# Matching a nanobody to the mixed surface of a DUF2591 protein

A surface that mixes hydrocarbon with charges of both signs poses a double problem. A binder must cover the nonpolar groups closely, yet repay every charge it strips of water with a suitable partner. The target here, a DUF2591 domain-containing protein, offered such a site across its helices, strands and loops, and the binder was a 113-residue nanobody.

Target sequence: MTKIKTSELTGKALDWAVAVALGHEVKVRGWQDITDTLDPVEDAEMIAFHRERKTVRVSARQLPGSGMWPNPKYSTDWAQGGPIIEREEIGFFQKKDEGYCQAAKPGAEFVRRGPTPLIAAMRCFVASKLGDEVDVPEELL

Starting nanobody: QVQLVESGGGLVQPGRSLRLSCAASGYIDDYDFMAWYRQAPGKQRELVASIDDDDLAFYADSVKGRFTISRDNGKNTVYLQMNSLKPEDTAVYYCNVIFGGYWGQGTQVTVSS

Folding the sequences together gives this model.
């Protein structure tokens, strides 16, 4: 676990943090977990591939014991992030001249920036639920 | 429990194409990589390709550039598009769920003139 500023969350770490903020059950598997199930001789190329890329999987589910483990993509998939934006009343705008998007809750609360509206909005949501810093699994960094 | 059913194998001439399908029924953990392995008579089984939910695909060097693995969103079906087939691609092709250890019964691919 490494403490990361909410304003700096990106990629799988941000999507993980969103799932945690939603109260979902979350699993993280690193490249070692992936390769430990493979045959070191027959699968040597695949093992090297995942080791070099540092492959990691994040899965989250709303209903414990459901058996379905969706891959959270809140910060890149509008179908996943959009409902959060709507429910949380998050507003955002783009500042093309300055190369960023900004998001906030009503009353200019939990202001966060990002390279896209979804990233900014999800950072805003995470900040509103978990605060300005989050302890993140190191595999996601 | 998961059941895997492969289809699409057959006898084809060198240079032709085939598309294999693997339909999964039952529960599959999102952690699981879906993969294709193959085994020729008298040889060890070998990994051909794998894919996960993030579309991270791996290919063995022997098929890279000729084969394409893909996954059908929401249907638990994985495909192997096999182009420019060679006699050395002749094998039984197995679908596999890596973390779950589930295997299909296999589908025969024969490439012969």
């Amino acid at each position: 676990m490494t403490k990361i500023k909410t304003s700096e969350l990106t990629g799988k770490a941000l999507d993980w943090a969103v799932a945690v903020a939603l109260g979902h059950e979350v699993k993280v598997r690193g490249w070692q977990d992936i390769t430990d199930t493979l045959d070191p001789v027959e699968d040597a190329e695949m093992i090297a591939f995942h080791r070099e890329r540092k492959t990691v999987r994040v899965s989250a589910r709303q209903l414990p014991g459901s058996g379905m483990w969706p891959n959270p993509k809140y910060s890149t998939d509008w179908a996943q992030g959009g409902p959060i934006i709507e429910r949380e009343e998050i507003g955002f705008f783009q500042k093309k001249d300055e190369g960023y998007c900004q998001a906030a809750k009503p009353g200019a609360e939990f202001v966060r920036r990002g390279p896209t509206p979804l990233i900014a909005a999800m950072r805003c949501f995470v900040a509103s639920k978990l605060g300005d810093e989050v302890d993140v699994p190191e595999e996601l960094l | 429990q998961v059941q895997l059913v492969e289809s699409g194998g057959g006898l084809v001439q060198p240079g032709r194409s085939l598309r294999l399908s693997c339909a999964a029924s039952g529960y599959i953990d999102d952690y699981d990589f879906m993969a294709w392995y193959r085994q020729a008579p008298g040889k060890q089984r070998e990994l051909v390709a794998s894919i996960d939910d993030d579309d991270l695909a791996f290919y063995a060097d022997s098929v890279k550039g000729r084969f394409t693995i893909s996954r059908d969103n929401g249907k638990n079906t994985v495909y192997l598009q096999m182009n420019s087939l060679k006699p050395e691609d002749t094998a039984v092709y197995y679908c596999n769920v890596i973390f779950g250890g589930y295997w299909g019964q296999g589908t025969q691919v024969t490439v012969s003139s």

All structures and binding outcomes were computed rather than measured. Each variant was made from the running best and compared with it. Edits refer to the binder, and numbering is sequential along each chain, without an antibody scheme.

## F33L+D52S

Affinity after F33L+D52S was predicted to fall below that of the running best, then the starting design. Phe33 in CDR1 had packed against target Ile34, Met46, His50 and Arg57, while Asp52 in CDR2 lay against that same arginine. The variant had no reliable pose. Losing either the broad ring or an acid near the arginine could have been responsible.

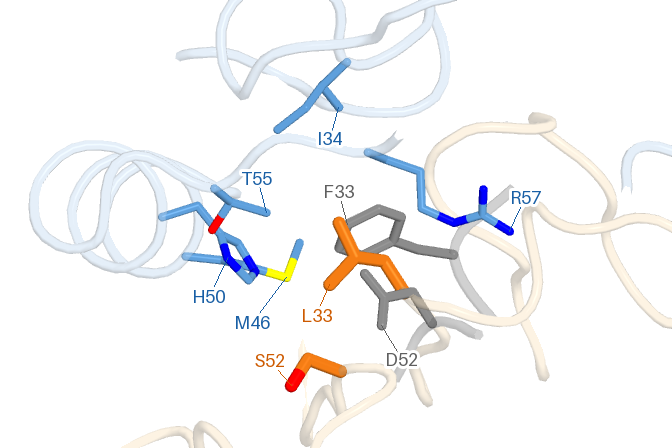
F33L+D52S beside target Ile34, Met46, His50 and Arg57, with old side chains gray, new ones orange and target residues blue. In every panel, a dashed line is a polar contact in that particular model; the discussion ignores those that don't recur across predictions.

## Y31E+F33V

With Y31E+F33V, the binder's predicted hold loosened. Tyr31 in CDR1 had rested on target Lys27, Arg29 and Ser59, seemingly a welcoming place for glutamate. No dependable pose emerged, however, perhaps because valine could not span the surface Phe33 had covered.

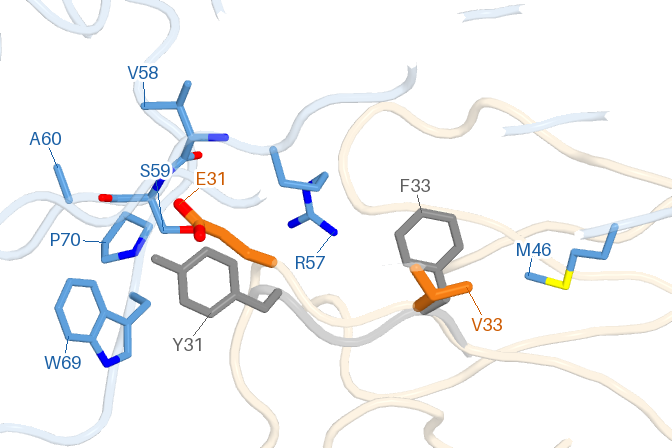
Y31E+F33V laid onto the earlier pose, near target Met46, Arg57, Ser59 and Trp69.

## Y27T+F99W

Y27T+F99W left predicted affinity about the same, and was not kept. In CDR1, Tyr27 had covered target Gly67 and Met68, whereas threonine only grazed Met68. In CDR3, Trp99 retained the phenylalanine's contacts with target Arg29 and Ile34 but exchanged Thr37 for Asp33. These positions appeared tolerant, unless the effects cancelled.

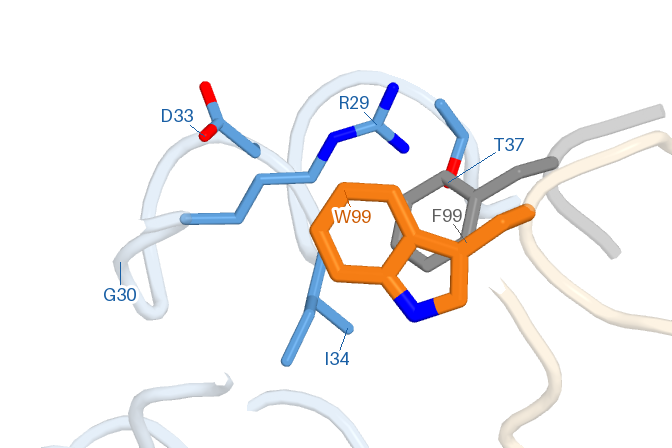
F99W beside target Arg29, Asp33, Ile34 and Thr37.

## D32I+L56I

D32I+L56I made predicted binding stronger, and became the running best. Asp32 in CDR1 had scarcely reached target Arg57, but isoleucine packed against both it and target Ile34. In CDR2, Ile56 kept the leucine's partners, target Phe49 and Arg53. The added nonpolar packing may have outweighed several losses, including the salt bridge from binder Arg45 to target Glu42, though neither edit was tested alone.

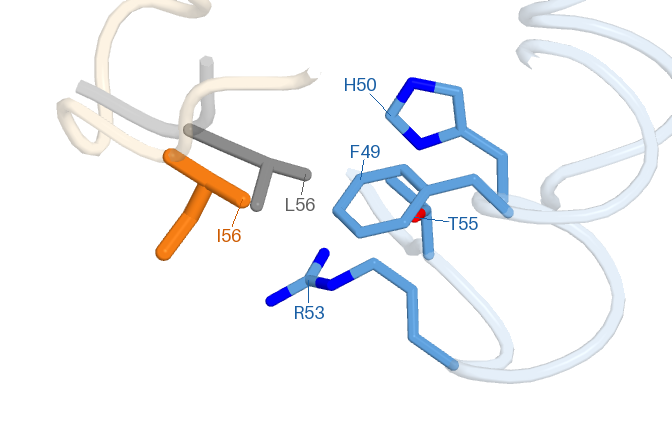
L56I beside target Phe49, His50 and Arg53.

## D30H+I56S

Under D30H+I56S, the modelled interface became much weaker. Asp30 in CDR1 had formed salt bridges with target Arg29 and Arg57 and a hydrogen bond with Ser59. Histidine lacks the necessary negative charge, and serine offers little of the hydrocarbon that Ile56 laid on target Phe49. Either might explain why no credible pose was found.

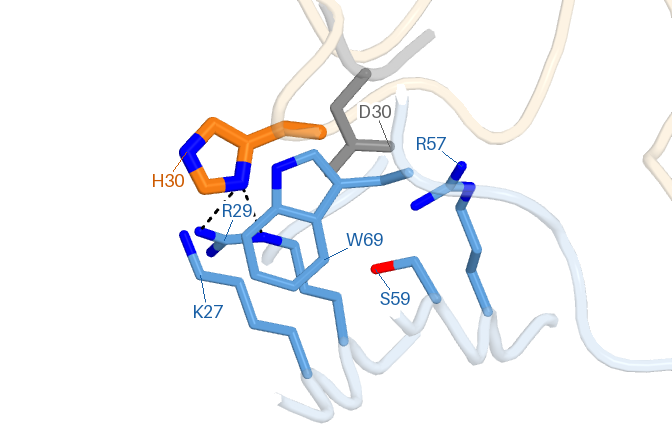
D30H near target Arg29, Arg57, Ser59 and Trp69.

## Y31Q+D54E

The outcome of Y31Q+D54E was a large predicted loss of binding. Tyr31 by then only brushed target Arg57, and glutamine found no steady partner. Asp54 in CDR2 had bridged target Lys12 and Lys73 and hydrogen-bonded to Asn71. Glutamate kept Lys12 but traded the other two for Arg57, suggesting that reach mattered as well as charge.

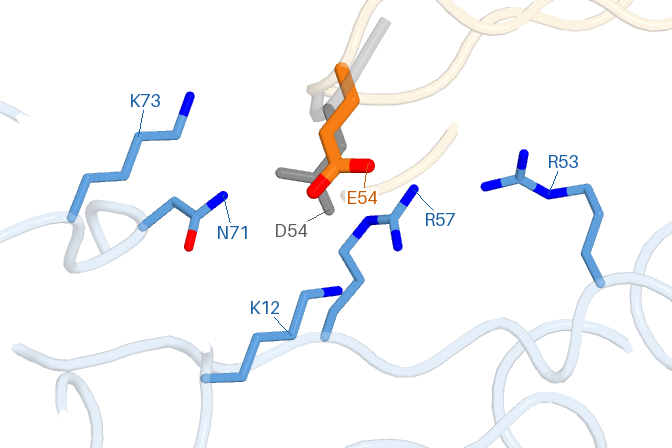
D54E among target Lys12, Arg57, Asn71 and Lys73.

## D29L+G100K

Affinity after D29L+G100K stood far higher in the prediction, and this variant became the running best. Gly100 in CDR3 had made no steady contact, whereas lysine formed salt bridges with Glu42 and Asp43 in a target loop. In CDR1, Leu29 lost the aspartate's backbone hydrogen bond to target Trp69 and only skimmed Gly67 and Met68, but binder Asp30 now bonded to the Trp69 backbone. Binder Phe33 also gained target Leu38, and binder Arg45 regained target Glu42. The new charge pairing was a plausible cause, although the edits were not separated.

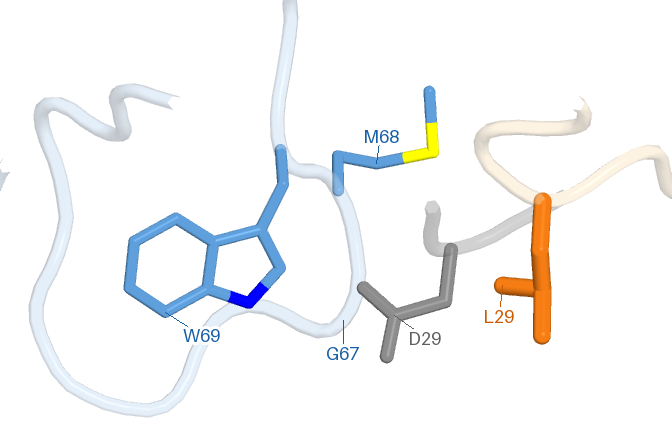
D29L beside target Gly67, Met68 and Trp69.

## I32Y+F58M

With I32Y+F58M, the computed grip on the target slackened. Tyr32 hydrogen-bonded to target Arg29 and kept Arg57, but gave up Ile34. Met58 in CDR2 retained the phenylalanine's partners, target Glu45, Met46 and Phe49, while binder Asp54 lost its bridge to target Lys73. The new hydrogen bond apparently did not repay these changes.

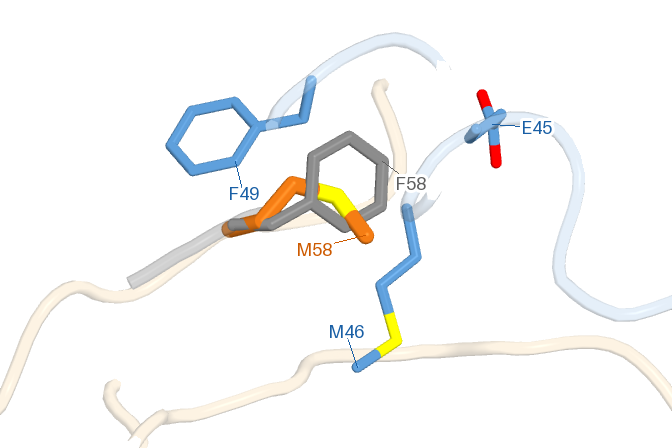
F58M against target Glu45, Met46 and Phe49.

## I28Y+A57L

I28Y+A57L severely compromised predicted affinity. Ile28 in CDR1 had been marginal to target Met68, and tyrosine made no lasting contact. Position 57 in CDR2 hardly met target Phe49 before or after. The damage may have been indirect, since binder Ile32 lost its packing and binder Asp30 its bond to target Trp69.

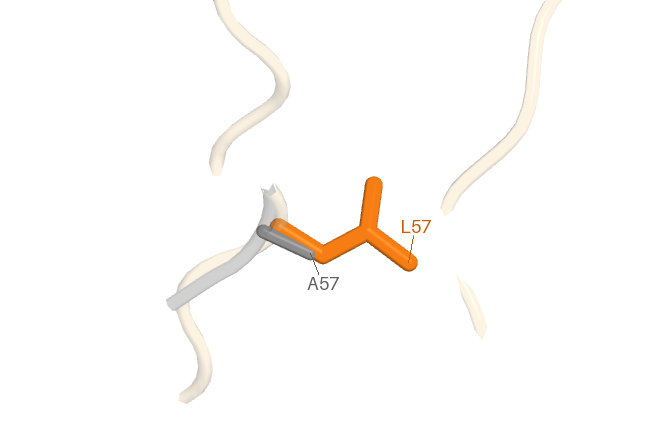
A57L, with no target residue close enough to be drawn.

## I32Y+K100I

I32Y+K100I made modelled binding far weaker. Neither new side chain held a steady contact, so the packing on target Ile34 and Arg57 vanished along with the lysine's bridges to target Glu42 and Asp43. The loss exceeded that of the earlier Tyr32 variant, consistent with a need for positive charge at position 100.

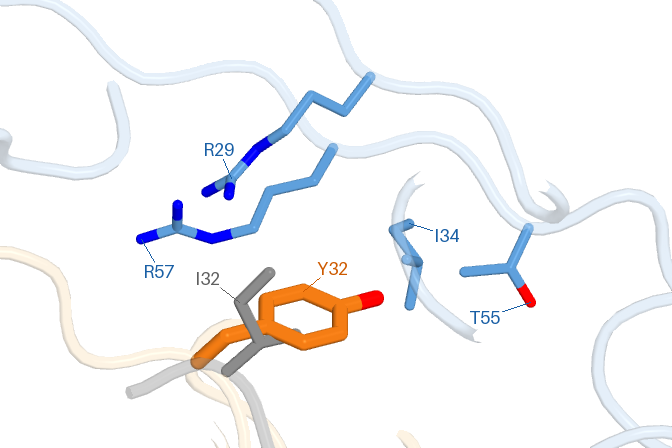
I32Y near target Arg29, Ile34 and Arg57.

## F33D+D53V

Under F33D+D53V, the predicted interface weakened sharply. Asp33 formed a salt bridge with target Arg57 but abandoned the ring's packing on Ile34, Leu38, Met46 and His50. In CDR2, Val53 still touched target Arg57 and Asn71, without the aspartate's salt bridge and hydrogen bond to them. Moving the acid thus preserved an ion pair, probably at the cost of nonpolar cover.

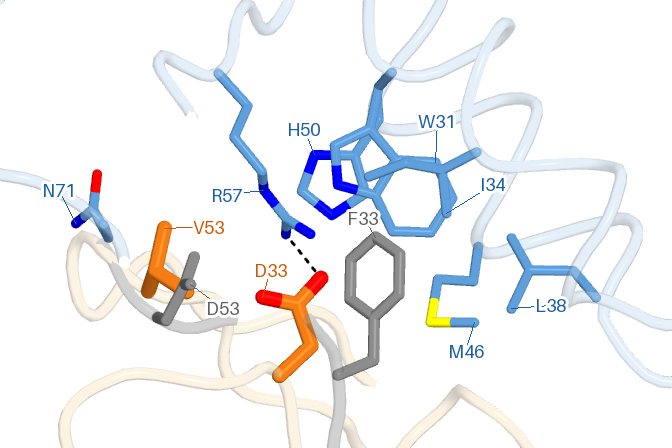
F33D+D53V among target Ile34, Leu38, Met46, His50, Arg57 and Asn71.

## D53L+I98L

The computed outcome of D53L+I98L was a steep loss of binding, with no trustworthy pose. Ile98 in CDR3 had packed on target Leu38, and leucine was a conservative replacement. The likelier cause lay at position 53, where hydrocarbon could not satisfy target Arg57 and Asn71 as a carboxylate had.

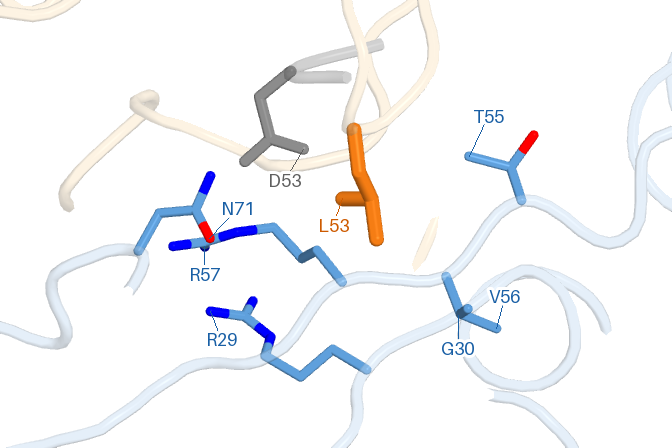
D53L near target Arg57 and Asn71.

## I32A+S50T

Predicted affinity after I32A+S50T lay far below that of the running best. The pose shifted, leaving Ala32 away from target Ile34 and Arg57 and only just reaching Asn71. Thr50 in CDR2 touched target Met46 as serine had, but binder Phe33 lost both Met46 and Leu38. Alanine may have been too small to seat CDR1, or threonine's extra methyl may have crowded the interface.

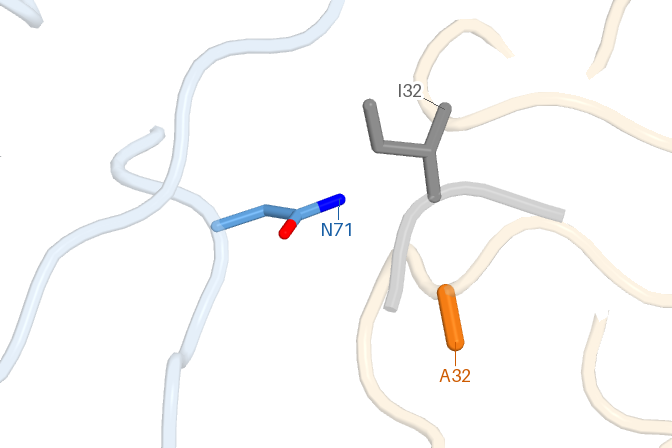
I32A near target Asn71, with the old binder laid onto the new pose.

## L29F+A57P

With L29F+A57P, the modelled hold loosened greatly. Phe29 packed on target Met68, which leucine had only skimmed, and Pro57 remained, like alanine, at the fringe of target Phe49. These contacts did not explain the loss.

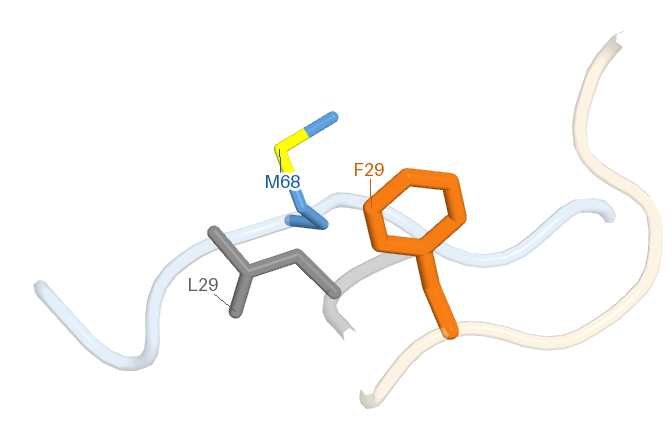
L29F beside target Met68, with the old binder laid onto the new pose.

## D53S+D54N

D53S+D54N cut predicted affinity heavily, and no convincing pose remained. The two aspartates had paired with target Arg57, Lys12 and Lys73, and both had hydrogen-bonded to Asn71. Serine and asparagine can form hydrogen bonds but not salt bridges, so polarity alone seemed insufficient for this basic patch.

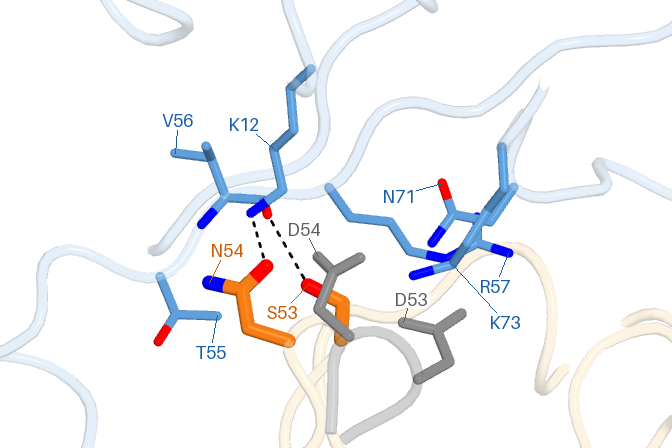
D53S+D54N near target Lys12, Arg57, Asn71 and Lys73.

## F33Y+D53E

F33Y+D53E made computed binding much weaker. Tyr33 kept target Ile34 and His50 and reached Trp31, but lost Leu38 and Met46. Glu53 preserved the salt bridge to target Arg57 without the hydrogen bond to Asn71. One added hydroxyl and one added methylene apparently sufficed to disturb a close fit.

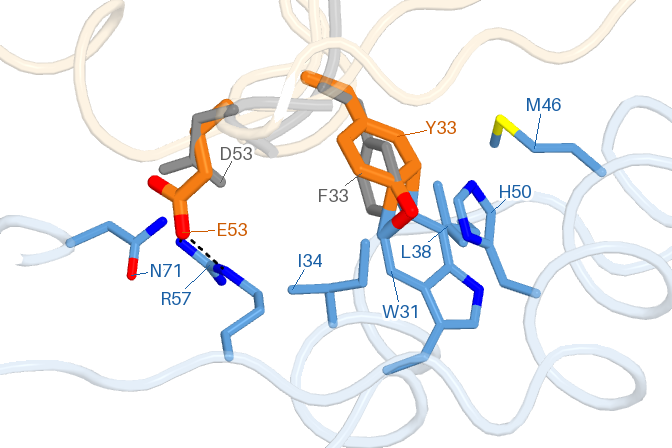
F33Y+D53E among target Trp31, Ile34, Leu38, Met46, His50, Arg57 and Asn71.

## I32D+F33H

Under I32D+F33H, the predicted interface became far weaker. In a shifted pose, Asp32 formed a salt bridge with target Arg57 but left Ile34, and His33 made only glancing contact with target His50, Thr55 and Arg57. Polar groups seemed poor substitutes on this nonpolar patch.

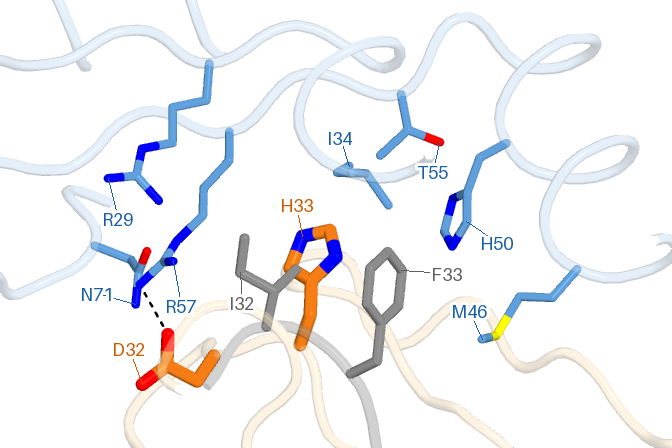
I32D+F33H near target Ile34, Met46, His50, Thr55 and Arg57.

## What the target wants from a binder

The best design carried D29L+D32I+L56I+G100K. It had a confidently modelled interface and was predicted to bind far better than the start.

Final nanobody: QVQLVESGGGLVQPGRSLRLSCAASGYILDYIFMAWYRQAPGKQRELVASIDDDDIAFYADSVKGRFTISRDNGKNTVYLQMNSLKPEDTAVYYCNVIFKGYWGQGTQVTVSS

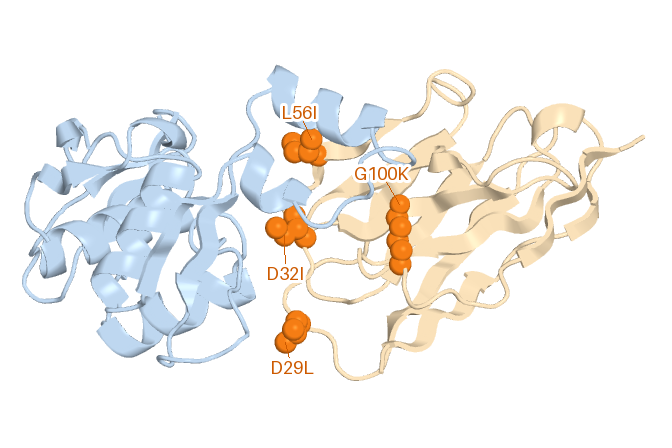
The final complex, with the target pale blue, the binder pale orange and side chains that differ from the start as orange spheres.

Because edits came in pairs, preferences at single positions remained inferences. The predictions favored a nonpolar centre, with binder Phe33 over target Ile34, Leu38, Met46 and His50, and binder Ile32 against target Ile34 and Arg57. Binder Ile56 and Phe58 extended this cover to target Phe49, and binder Ile98 to target Leu38.

Around that centre they favored matched charges. Short acids at binder positions 53 and 54 suited target Arg57, Lys12, Lys73 and Asn71, while binder Lys100 and framework Arg45 met the acidic loop holding target Glu42 and Asp43. Binder Asp30 bonded to the backbone of target Trp69.

The predictions argued against shrinking Phe33 or Ile32 or making them polar, neutralizing or lengthening the aspartates at 53 and 54, removing the charge at 100, and adding bulk at the fringe positions 28 and 57.